The target is a RimJ/RimL-family protein N-acetyltransferase from Microbacteriaceae.

Target sequence: MAYPLITERLSIAPLAGADAAAFARYRQEPGVALYQSWSADFSEAAALSIVAGQPAGDLPGPGQWLQLGVHFRNGGRLLGDVAVHRLSEQPDTFELGVTFAGEHQGRGYATESMLALLGFLFDVHGAHRVLAHCDARNGAVAAVLRKAGLQQESRQVEADWFKGEWTTLDTYALLGREWPRGAARG

Starting minibinder sequence: PSWLSVLVLGGPGSLEERRQAERVREELAAFVRAEAPSLTPEEARAVVRSAGRKLWDDEDGRELLQRLMAEDDAEGIIAAIREEARILINPP

Predicted structure:
């Protein structure tokens, strides 16, 4: 019974069918889609297909993704999502993604969600390493990653052809031994 | 969990899956522009997205794409989406 992950303000659990309309709606925002793999024509049908294809466990299997919906703690609207990928070629290593509806950005929700997920991966599941990729121009995501304690490990200048242009790709990471697991809590 | 899901659904993907989906999208967009030279690059990419989504939303098309993905048949997937894109730019 790992889910939901509960924070001060949020409830985090696998994206469900009831979330599909709201999920599609914020993915359709041009500002939200700008640096992401989807476009503003993302549909509710696509959202339902993503939900239907999700793995059932607490964590994805090797090479799989698990999409986690983020709601207000006491049964509220879907605010955004965090995605978890277990790497198939490296043990105990995970990649994260984060996306929030425009109206719910700038409120600390992404950072709060990321910290909860990092605690789950590091403290509960003993993850070795967590990483995230972002477009170097995506300052909002970079700020979330840094606030969560990830450090930039690389910048690959104009190395990624994405959405019709050469883009610069930054990689952020955090090791389990760098995570302050329970130091303040004993 | 595949470049197909990234391409047609906007699902999450690893860096390599996203790169593969983008390579396929650009190949298909180049085909669309060759067939309909008046389209801008962005309009051609939109045709490719529509073709993939239309194929996926049809039950027979979805089964075809899923079978081709299970067989690791990228060329078959590209061919299926290409044919759908051709129909979209030259409707009967």
């Amino acid at each position: 019974m790992a889910y939901p992950l509960i924070t001060e303000r949020l409830s985090i659990a696998p994206l469900a069918g009831a979330d599909a309309a709201a999920f599609a709606r914020y993915r359709q925002e041009p500002g939200v889609a700008l640096y992401q793999s989807w476009s503003a024509d993302f549909s509710e049908a696509a959202a339902l297909s993503i939900v239907a294809g999700q793995p059932a466990g607490d964590l994805p299997g090797p090479g799989q993704w698990l999409q986690l919906g983020v709601h207000f703690r006491n049964g509220g609207r879907l605010l955004g999502d965090v995605a978890v990928h277990r790497l198939s070629e490296q043990p105990d290593t995970f990649e994260l993604g984060v996306t929030f509806a425009g109206e719910h950005q700038g409120r600390g929700y992404a950072t709060e969600s990321m910290l909860a997920l990092l605690g789950f991966l590091f403290d509960v599941h003993g993850a070795h390493r967590v990483l995230a990729h972002c477009d170097a121009r995506n300052g909002a995501v970079a700020a979330v990653l840094r606030k969560a304690g990830l450090q930039q490990e690389s910048r690959q200048v104009e190395a990624d052809w994405f959405k019709g242009e050469w883009t610069t790709l930054d990689t952020y990471a955090l090791l389990g031994r760098e995570w302050p697991r329970g130091a303040a809590r004993g | 969990p595949s470049w197909l899901s990234v391409l047609v659904l906007g699902g999450p993907g690893s860096l390599e899956e996203r790169r593969q989906a983008e390579r396929v999208r650009e190949e298909l967009a180049a085909f669309v522009r060759a067939e309909a030279p008046s389209l801008t690059p962005e309009e051609a990419r939109a045709v490719v997205r529509s073709a993939g989504r239309k194929l996926w939303d049809d039950e027979d098309g979805r089964e075809l794409l899923q079978r081709l993905m299970a067989e690791d048949d990228a060329e078959g997937i590209i061919a299926a989406i290409r044919e759908e894109a051709r129909i979209l730019i030259n409707p009967p």

All structures and outcomes here are computed rather than measured, so every statement about binding is a prediction from a modelled interface.

The first round makes p.Gly10Trp in a binder loop, where the glycine backbone hydrogen-bonds to target Arg27. The variant is expected to be a weaker binder than the starting design. It cannot be placed on the target with confidence, so its contacts are unknown. Glycine allows backbone shapes and close approaches that other residues resist, and the loop may need that freedom.

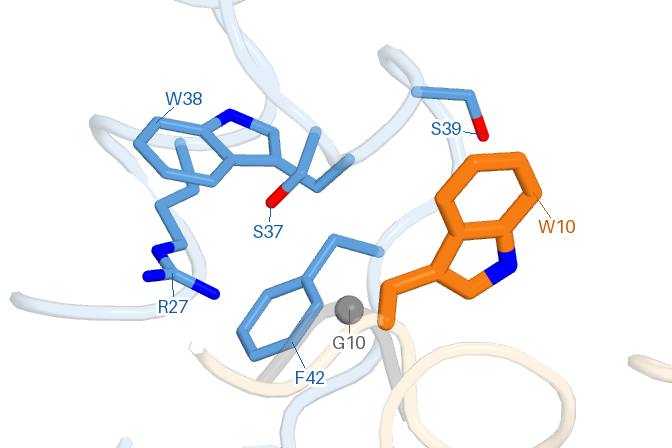
Binder mutation p.Gly10Trp near target Arg27, Ser37 and Trp38, with the old side chain gray, the new one orange and target residues blue. Throughout, dashed lines are the polar contacts of just the one model drawn; a bond that most other predictions lack is treated as absent in the text.

Round two pairs p.Gly10Ile, at that same Arg27 contact, with p.Ser14Gln, whose serine only grazes target Trp65, His85 and Glu95. The modelled interface deteriorates, and the starting design remains the current lead. Again no reliable pose emerges. Gln14 may contribute, but both replacements of Gly10 fit the idea that this loop position tolerates bulk poorly.

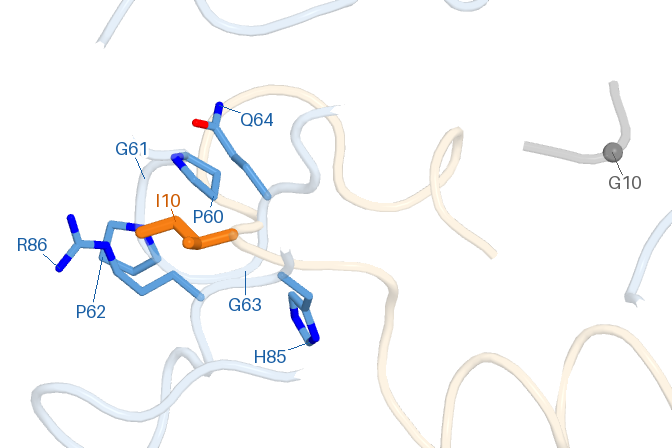
Binder mutation p.Gly10Ile, with the variant laid onto the earlier design's pose and target Pro62, Gln64 and His85 among the residues drawn.

Round three makes p.Ile87Arg in the binder's fifth helix, where the isoleucine has no lasting contact with the target. This design is expected to be a stronger binder and becomes the current lead. Arg87 also stays clear of the target, although binder Arg19 now packs against target Asp160. Any effect is presumably indirect, since the contacts at position 87 offer no explanation.

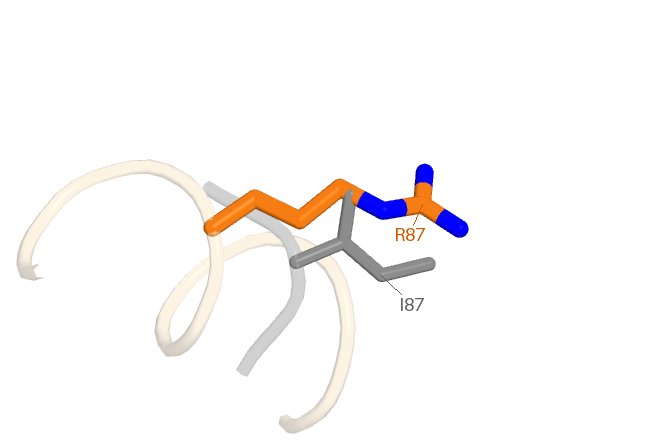
Binder mutation p.Ile87Arg, with no target residue close enough to draw.

In round four, p.Glu22Ser shortens a residue in the binder's second helix that packs against target Trp161 and Phe162 and hydrogen-bonds to the backbone of Lys163. The modelled interface deteriorates, so the mutation is dropped. Serine finds a hydrogen bond to the Trp161 backbone but loses the original contacts. Glutamate's length probably lets it lie along the aromatic rings while its tip reaches the backbone beyond.

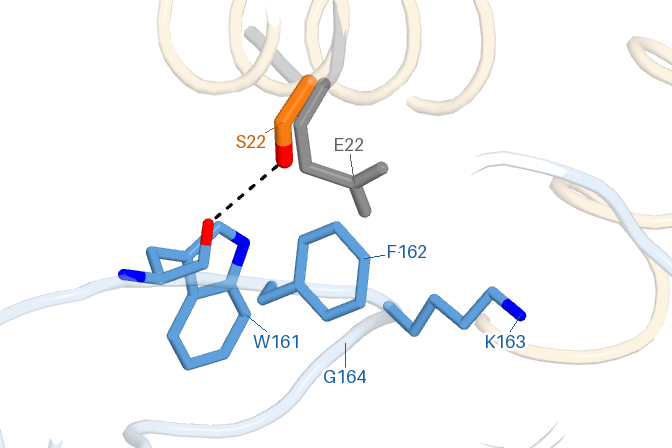
Binder mutation p.Glu22Ser beside target Trp161, Phe162 and Lys163.

Round five combines p.Pro12Leu, where the loop proline rests on target Trp65, with p.Arg82Glu, at a fifth-helix position with no stable target contact. The variant is expected to be a much weaker binder and is set aside. Its placement is too uncertain to read contacts from. Losing proline's rigidity or reversing a charge could each unsettle the binder, and this round cannot separate them.

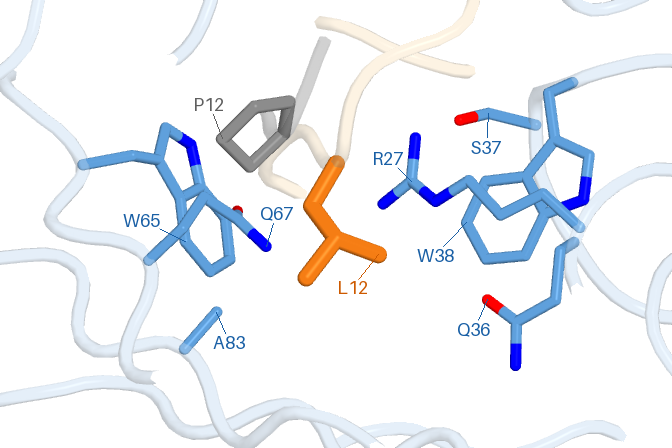
Binder mutation p.Pro12Leu near target Trp38, Trp65 and Gln67.

Round six introduces p.Ser5Arg and p.Arg33Leu, in the first and second helices, where neither original residue holds a target contact. The modelled interface deteriorates, and neither mutation is kept. The new side chains also stay off the target, but the backbone hydrogen bond from binder Gly10 switches from target Arg27 to Ser37, and binder Pro12 picks up target Gln67. A shift of the loop may be responsible.

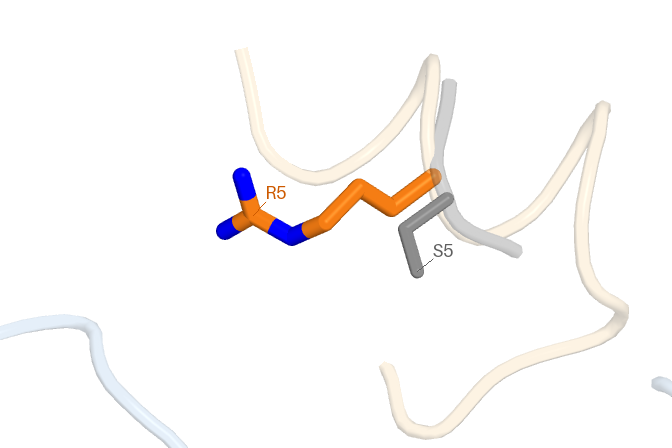
Binder mutation p.Ser5Arg, with no target residue near enough to show.

Round seven applies p.Pro12Leu, at the Trp65 contact, alongside p.Trp56Val. The tryptophan, in the binder's third helix, lies against target Ala45, Ala46 and Ser49 and hydrogen-bonds to the Ala45 backbone. The modelled interface improves, and both mutations enter the current lead. Leu12 packs on target Gln67 as well as Trp65, while Val56 keeps only the two alanines. Leucine may cover its patch better, and a compact hydrophobic side chain may suffice against alanines, though neither change is isolated. Leu12 is evidently tolerated here, which casts suspicion on p.Arg82Glu in round five.

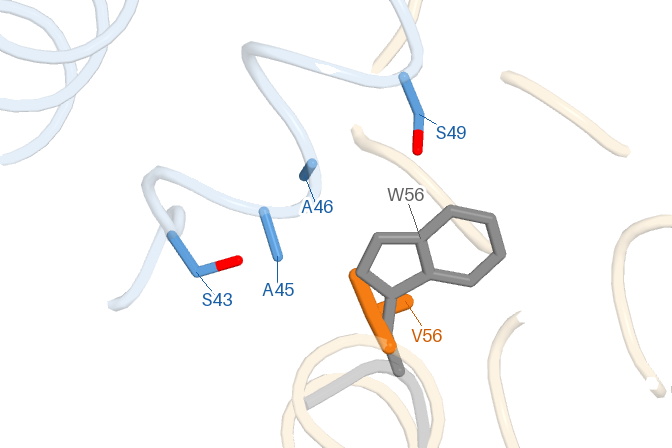
Binder mutation p.Trp56Val facing target Ala45, Ala46 and Ser49.

Round eight brings p.Val6Thr and p.Gly13Met, replacing residues that lightly brush target Ser37 and Trp65, respectively. A weaker binder is expected, so the current lead stands. Thr6 still only brushes Ser37, while Met13 packs against it. Binder Gly11 gains a backbone hydrogen bond to Ser37, but binder Arg18 and Arg25 lose hold of that serine, with Arg18 engaging target Asp160 and Phe162. Methionine may be crowding out its neighbours.

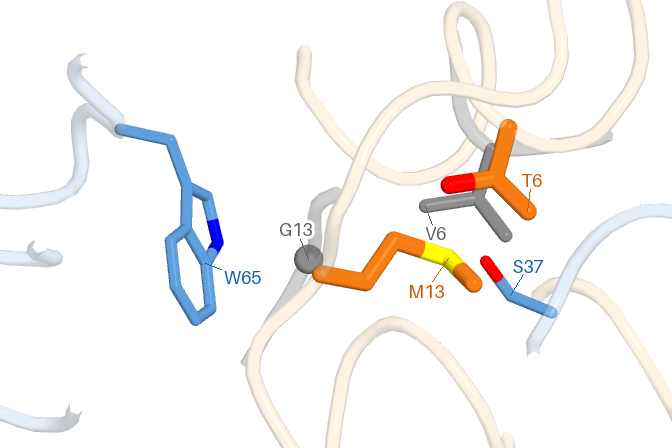
Binder mutations p.Gly13Met and p.Val6Thr near target Ser37 and Trp65.

Round nine changes the third helix with p.Ser50Lys and p.Gly52Met. The serine just reaches target Asp41, and the glycine has no persistent partner. The pair is expected to make a stronger binder and is carried forward. Lys50 only skims Asp41 and Met52 stays off the target, so direct contacts do not explain the gain. Replacing glycine may steady the helix, and lysine may add a loose attraction to the aspartate.

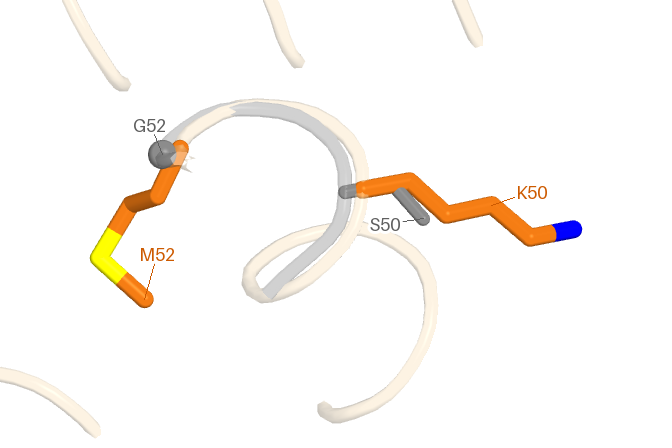
Binder mutations p.Ser50Lys and p.Gly52Met, with no target residue close enough to draw.

In round ten, p.Gly11Ala alters a loop residue that grazes target Ser37 and Ile50, and p.Arg62Met alters a fourth-helix residue that grazes target Ala45. The modelled interface improves, making this the current lead. Ala11 remains peripheral, but Met62 packs on Ala45. Binder Leu9 also gains target Ile50, and the backbone of binder Gly13 hydrogen-bonds to target Trp65. Methionine plausibly suits the nonpolar alanine better than a charged group does, while Ala11 may settle the loop.

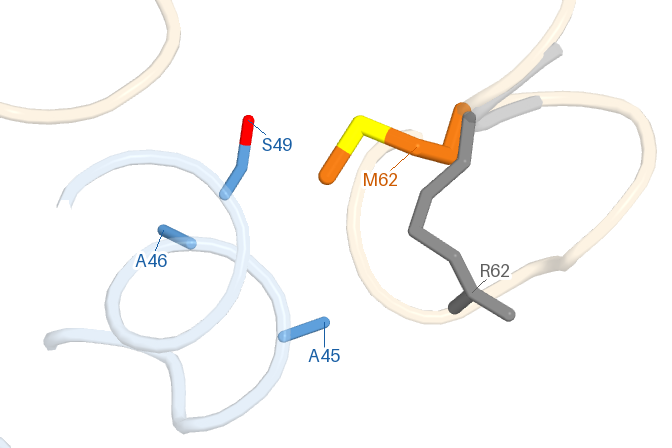
Binder mutation p.Arg62Met beside target Ala45, Ala46 and Ser49.

Round eleven tries p.Arg25Asn and p.Arg53Lys. Binder Arg25 hydrogen-bonds to the backbone of target Ser37, while binder Arg53 hydrogen-bonds to that of Asp41 and packs on Ser43. The modelled interface is essentially unchanged, and the current lead stays. Asn25 loses contact and binder Leu9 leaves target Ile50, but Lys53 keeps the backbone bond and packs on Asp41. Another long, positive side chain apparently serves at 53, and the Arg25 bond seems dispensable.

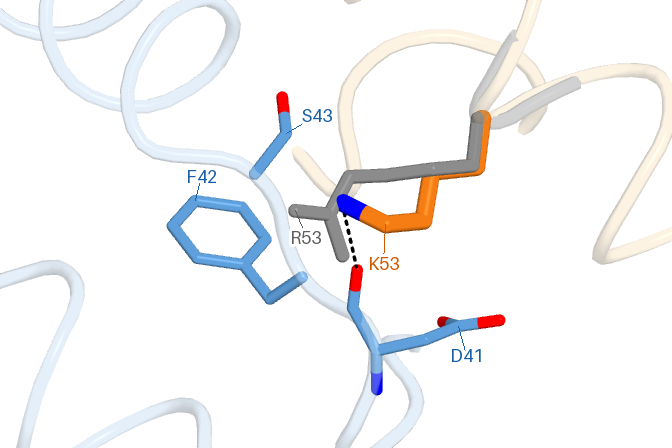
Binder mutation p.Arg53Lys next to target Asp41, Phe42 and Ser43.

Round twelve makes p.Arg53Leu, at the Asp41 and Ser43 contact, and p.Val56Ala, where valine covers target Ala45 and Ala46. The result is expected to be a weaker binder and is not kept. Leu53 packs on Asp41 but cannot hydrogen-bond through its side chain, and Ala56 hardly reaches the target. Binder Asp57 loses its bond to target Ser43, though binder Ala11 gains target Ile50. Lost polar contacts and thinner packing could both matter.

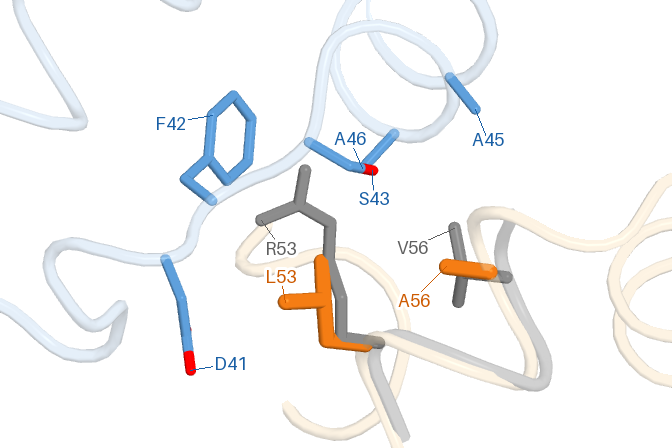
Binder mutations p.Arg53Leu and p.Val56Ala along target Asp41, Ser43, Ala45 and Ala46.

Round thirteen joins p.Val6Gln, where valine brushes target Ser37, to p.Asp58Ser, at a loop position with no steady partner. Predicted binding stays about level, so neither is adopted. Ser58 remains unengaged, while Gln6 hydrogen-bonds to Ser37, including its backbone, and binder Ala11 packs on target Ile50. However, binder Arg25 loses Ser37, and binder Arg18 trades its salt bridge with target Glu95 for one with Asp160, plus packing on Phe162. The gains and losses seem to cancel.

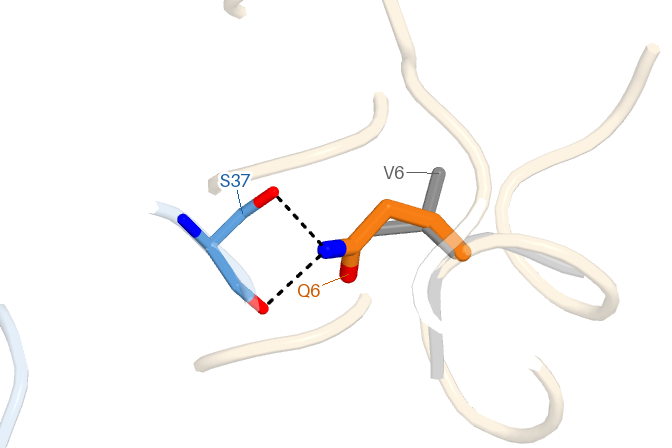
Binder mutation p.Val6Gln beside target Ser37.

Round fourteen tests p.Leu15Ala and p.Glu22Leu in the second helix. Leu15 packs on target His133 and Leu169, while Glu22 contacts target Phe162 and the Lys163 backbone. The modelled interface deteriorates sharply, and both are discarded. Ala15 loses its partners, and Leu22 keeps Phe162 without the hydrogen bond. Binder Gly13 and Glu26 also let go of target Trp65 and Trp161, respectively. Removing a hydrophobic anchor and a polar one together probably loosens this helix.

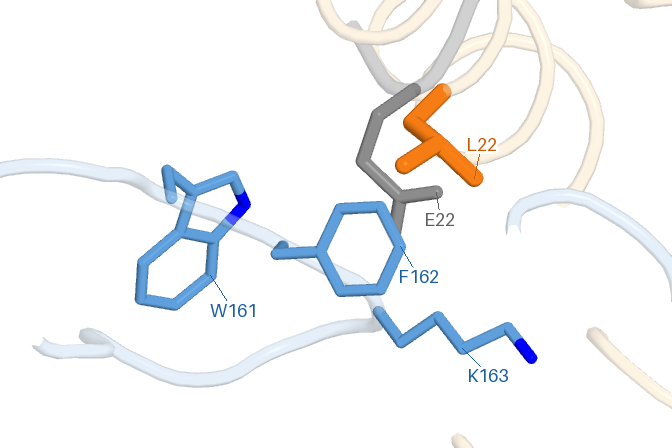
Binder mutation p.Glu22Leu against target Trp161, Phe162 and Lys163.

Round fifteen combines p.Glu22Gln, at the Phe162 and Lys163 contact, with p.Arg53Glu, at the Asp41 and Ser43 contact. A far weaker binder is expected, leaving the current lead in place. Gln22 retains Phe162 but, like serine and leucine, misses the Lys163 backbone, suggesting that this bond favors a carboxylate. Glu53 puts a negative charge close to Asp41, where repulsion is likely. Either change could account for much of the loss.

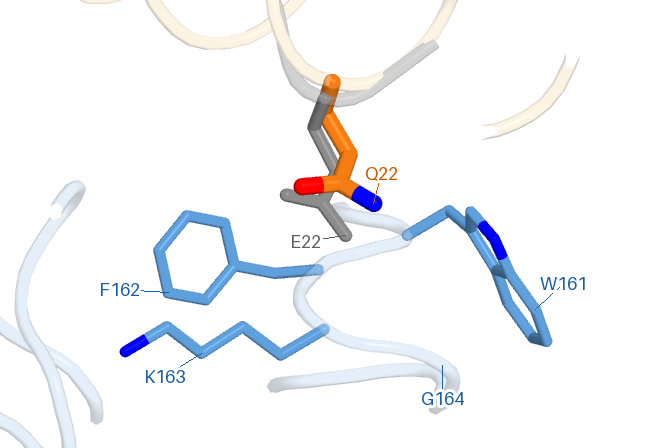
Binder mutation p.Glu22Gln near target Phe162, Lys163 and Gly164.

Round sixteen introduces p.Ser14Asp, where serine skims target Trp65, His85 and Glu95, and p.Leu15Val, where leucine rests on target His133 and Leu169. The modelled interface holds roughly steady, and the current lead is retained. Asp14 stays marginal and Val15 keeps both partners, although binder Leu9 loses target Ile50 and binder Gly13 loses its bond to Trp65. Unlike alanine, valine seems large enough to maintain this hydrophobic contact.

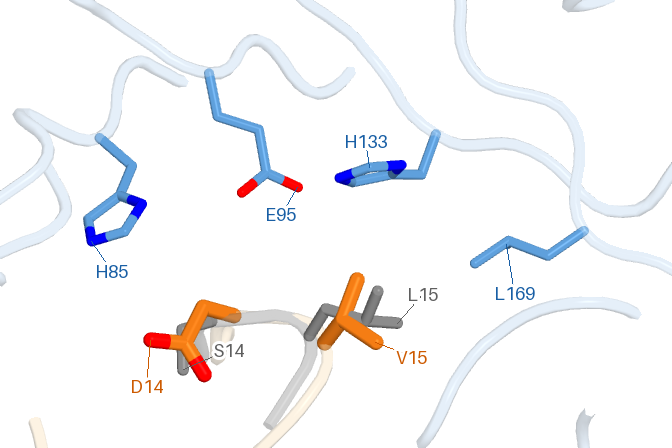
Binder mutations p.Leu15Val and p.Ser14Asp near target His85, Glu95, His133 and Leu169.

Round seventeen makes p.Gly13Asn and p.Asp57Ser. The glycine backbone hydrogen-bonds to target Trp65, and the aspartate hydrogen-bonds to target Ser43. The modelled interface deteriorates greatly, so neither is kept. Asn13 bonds to target Ser37 instead, and Ser57 only brushes Ser43 and Ala45. Binder Arg18 gives up target Glu95 and packs on Phe162, while binder Arg53 slips off Ser43. As with methionine, a side chain at 13 may disturb the area around Ser37, though the shortened residue at 57 could share the blame.

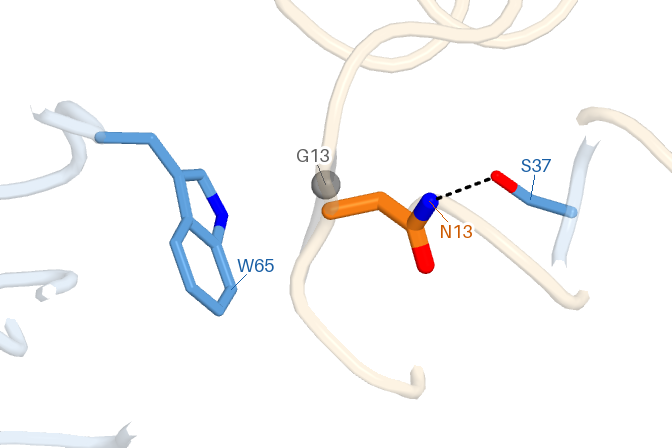
Binder mutation p.Gly13Asn near target Ser37 and Trp65.

The best design overall comes from round ten and carries p.Gly11Ala, p.Pro12Leu, p.Ser50Lys, p.Gly52Met, p.Trp56Val, p.Arg62Met and p.Ile87Arg. It is expected to be a much stronger binder than the starting design, and its interface is modelled with confidence.

Final sequence: PSWLSVLVLGALGSLEERRQAERVREELAAFVRAEAPSLTPEEARAVVRKAMRKLVDDEDGMELLQRLMAEDDAEGIIAAIREEARRLINPP

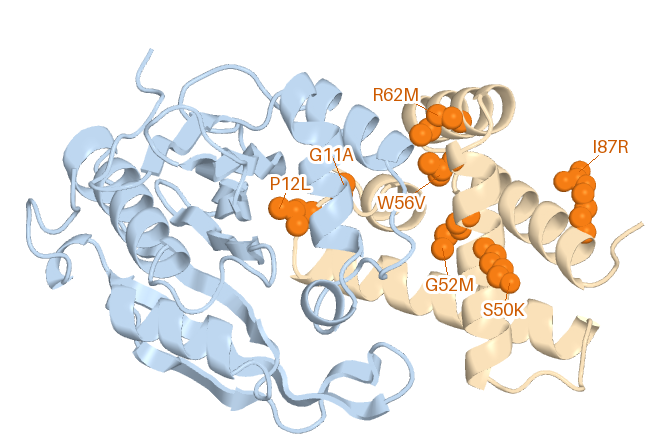
The whole final complex, with the target pale blue, the binder pale orange and side chains that differ from the start shown as orange spheres.

Against this target, the predictions favor hydrophobic side chains of moderate size at several patches. Binder Leu9, Val56 and Met62 cover the target helix bearing Ala45, Ala46, Ser49 and Ile50. Binder Leu12 rests on target Trp65 and Gln67, and leucine or valine at binder position 15 meets target His133 and Leu169. Glycine is preferred at binder positions 10 and 13, whose backbones bond to target Arg27 and Trp65.

Around these patches, the predictions favor well-matched polar groups. Binder Glu22 spans target Phe162 and the Lys163 backbone, arginine or lysine at binder position 53 faces target Asp41, and binder Asp57 bonds to target Ser43. Binder Arg18, Arg19 and Arg49 form salt bridges with target Glu95, Asp160 and Asp41, respectively, though none is mutated directly. The changes to avoid, mostly inferred from paired mutations, are bulk at binder positions 10 and 13, alanine at 15 or 56, replacement of Glu22, and loss or reversal of the positive charge at 53 beside target Asp41.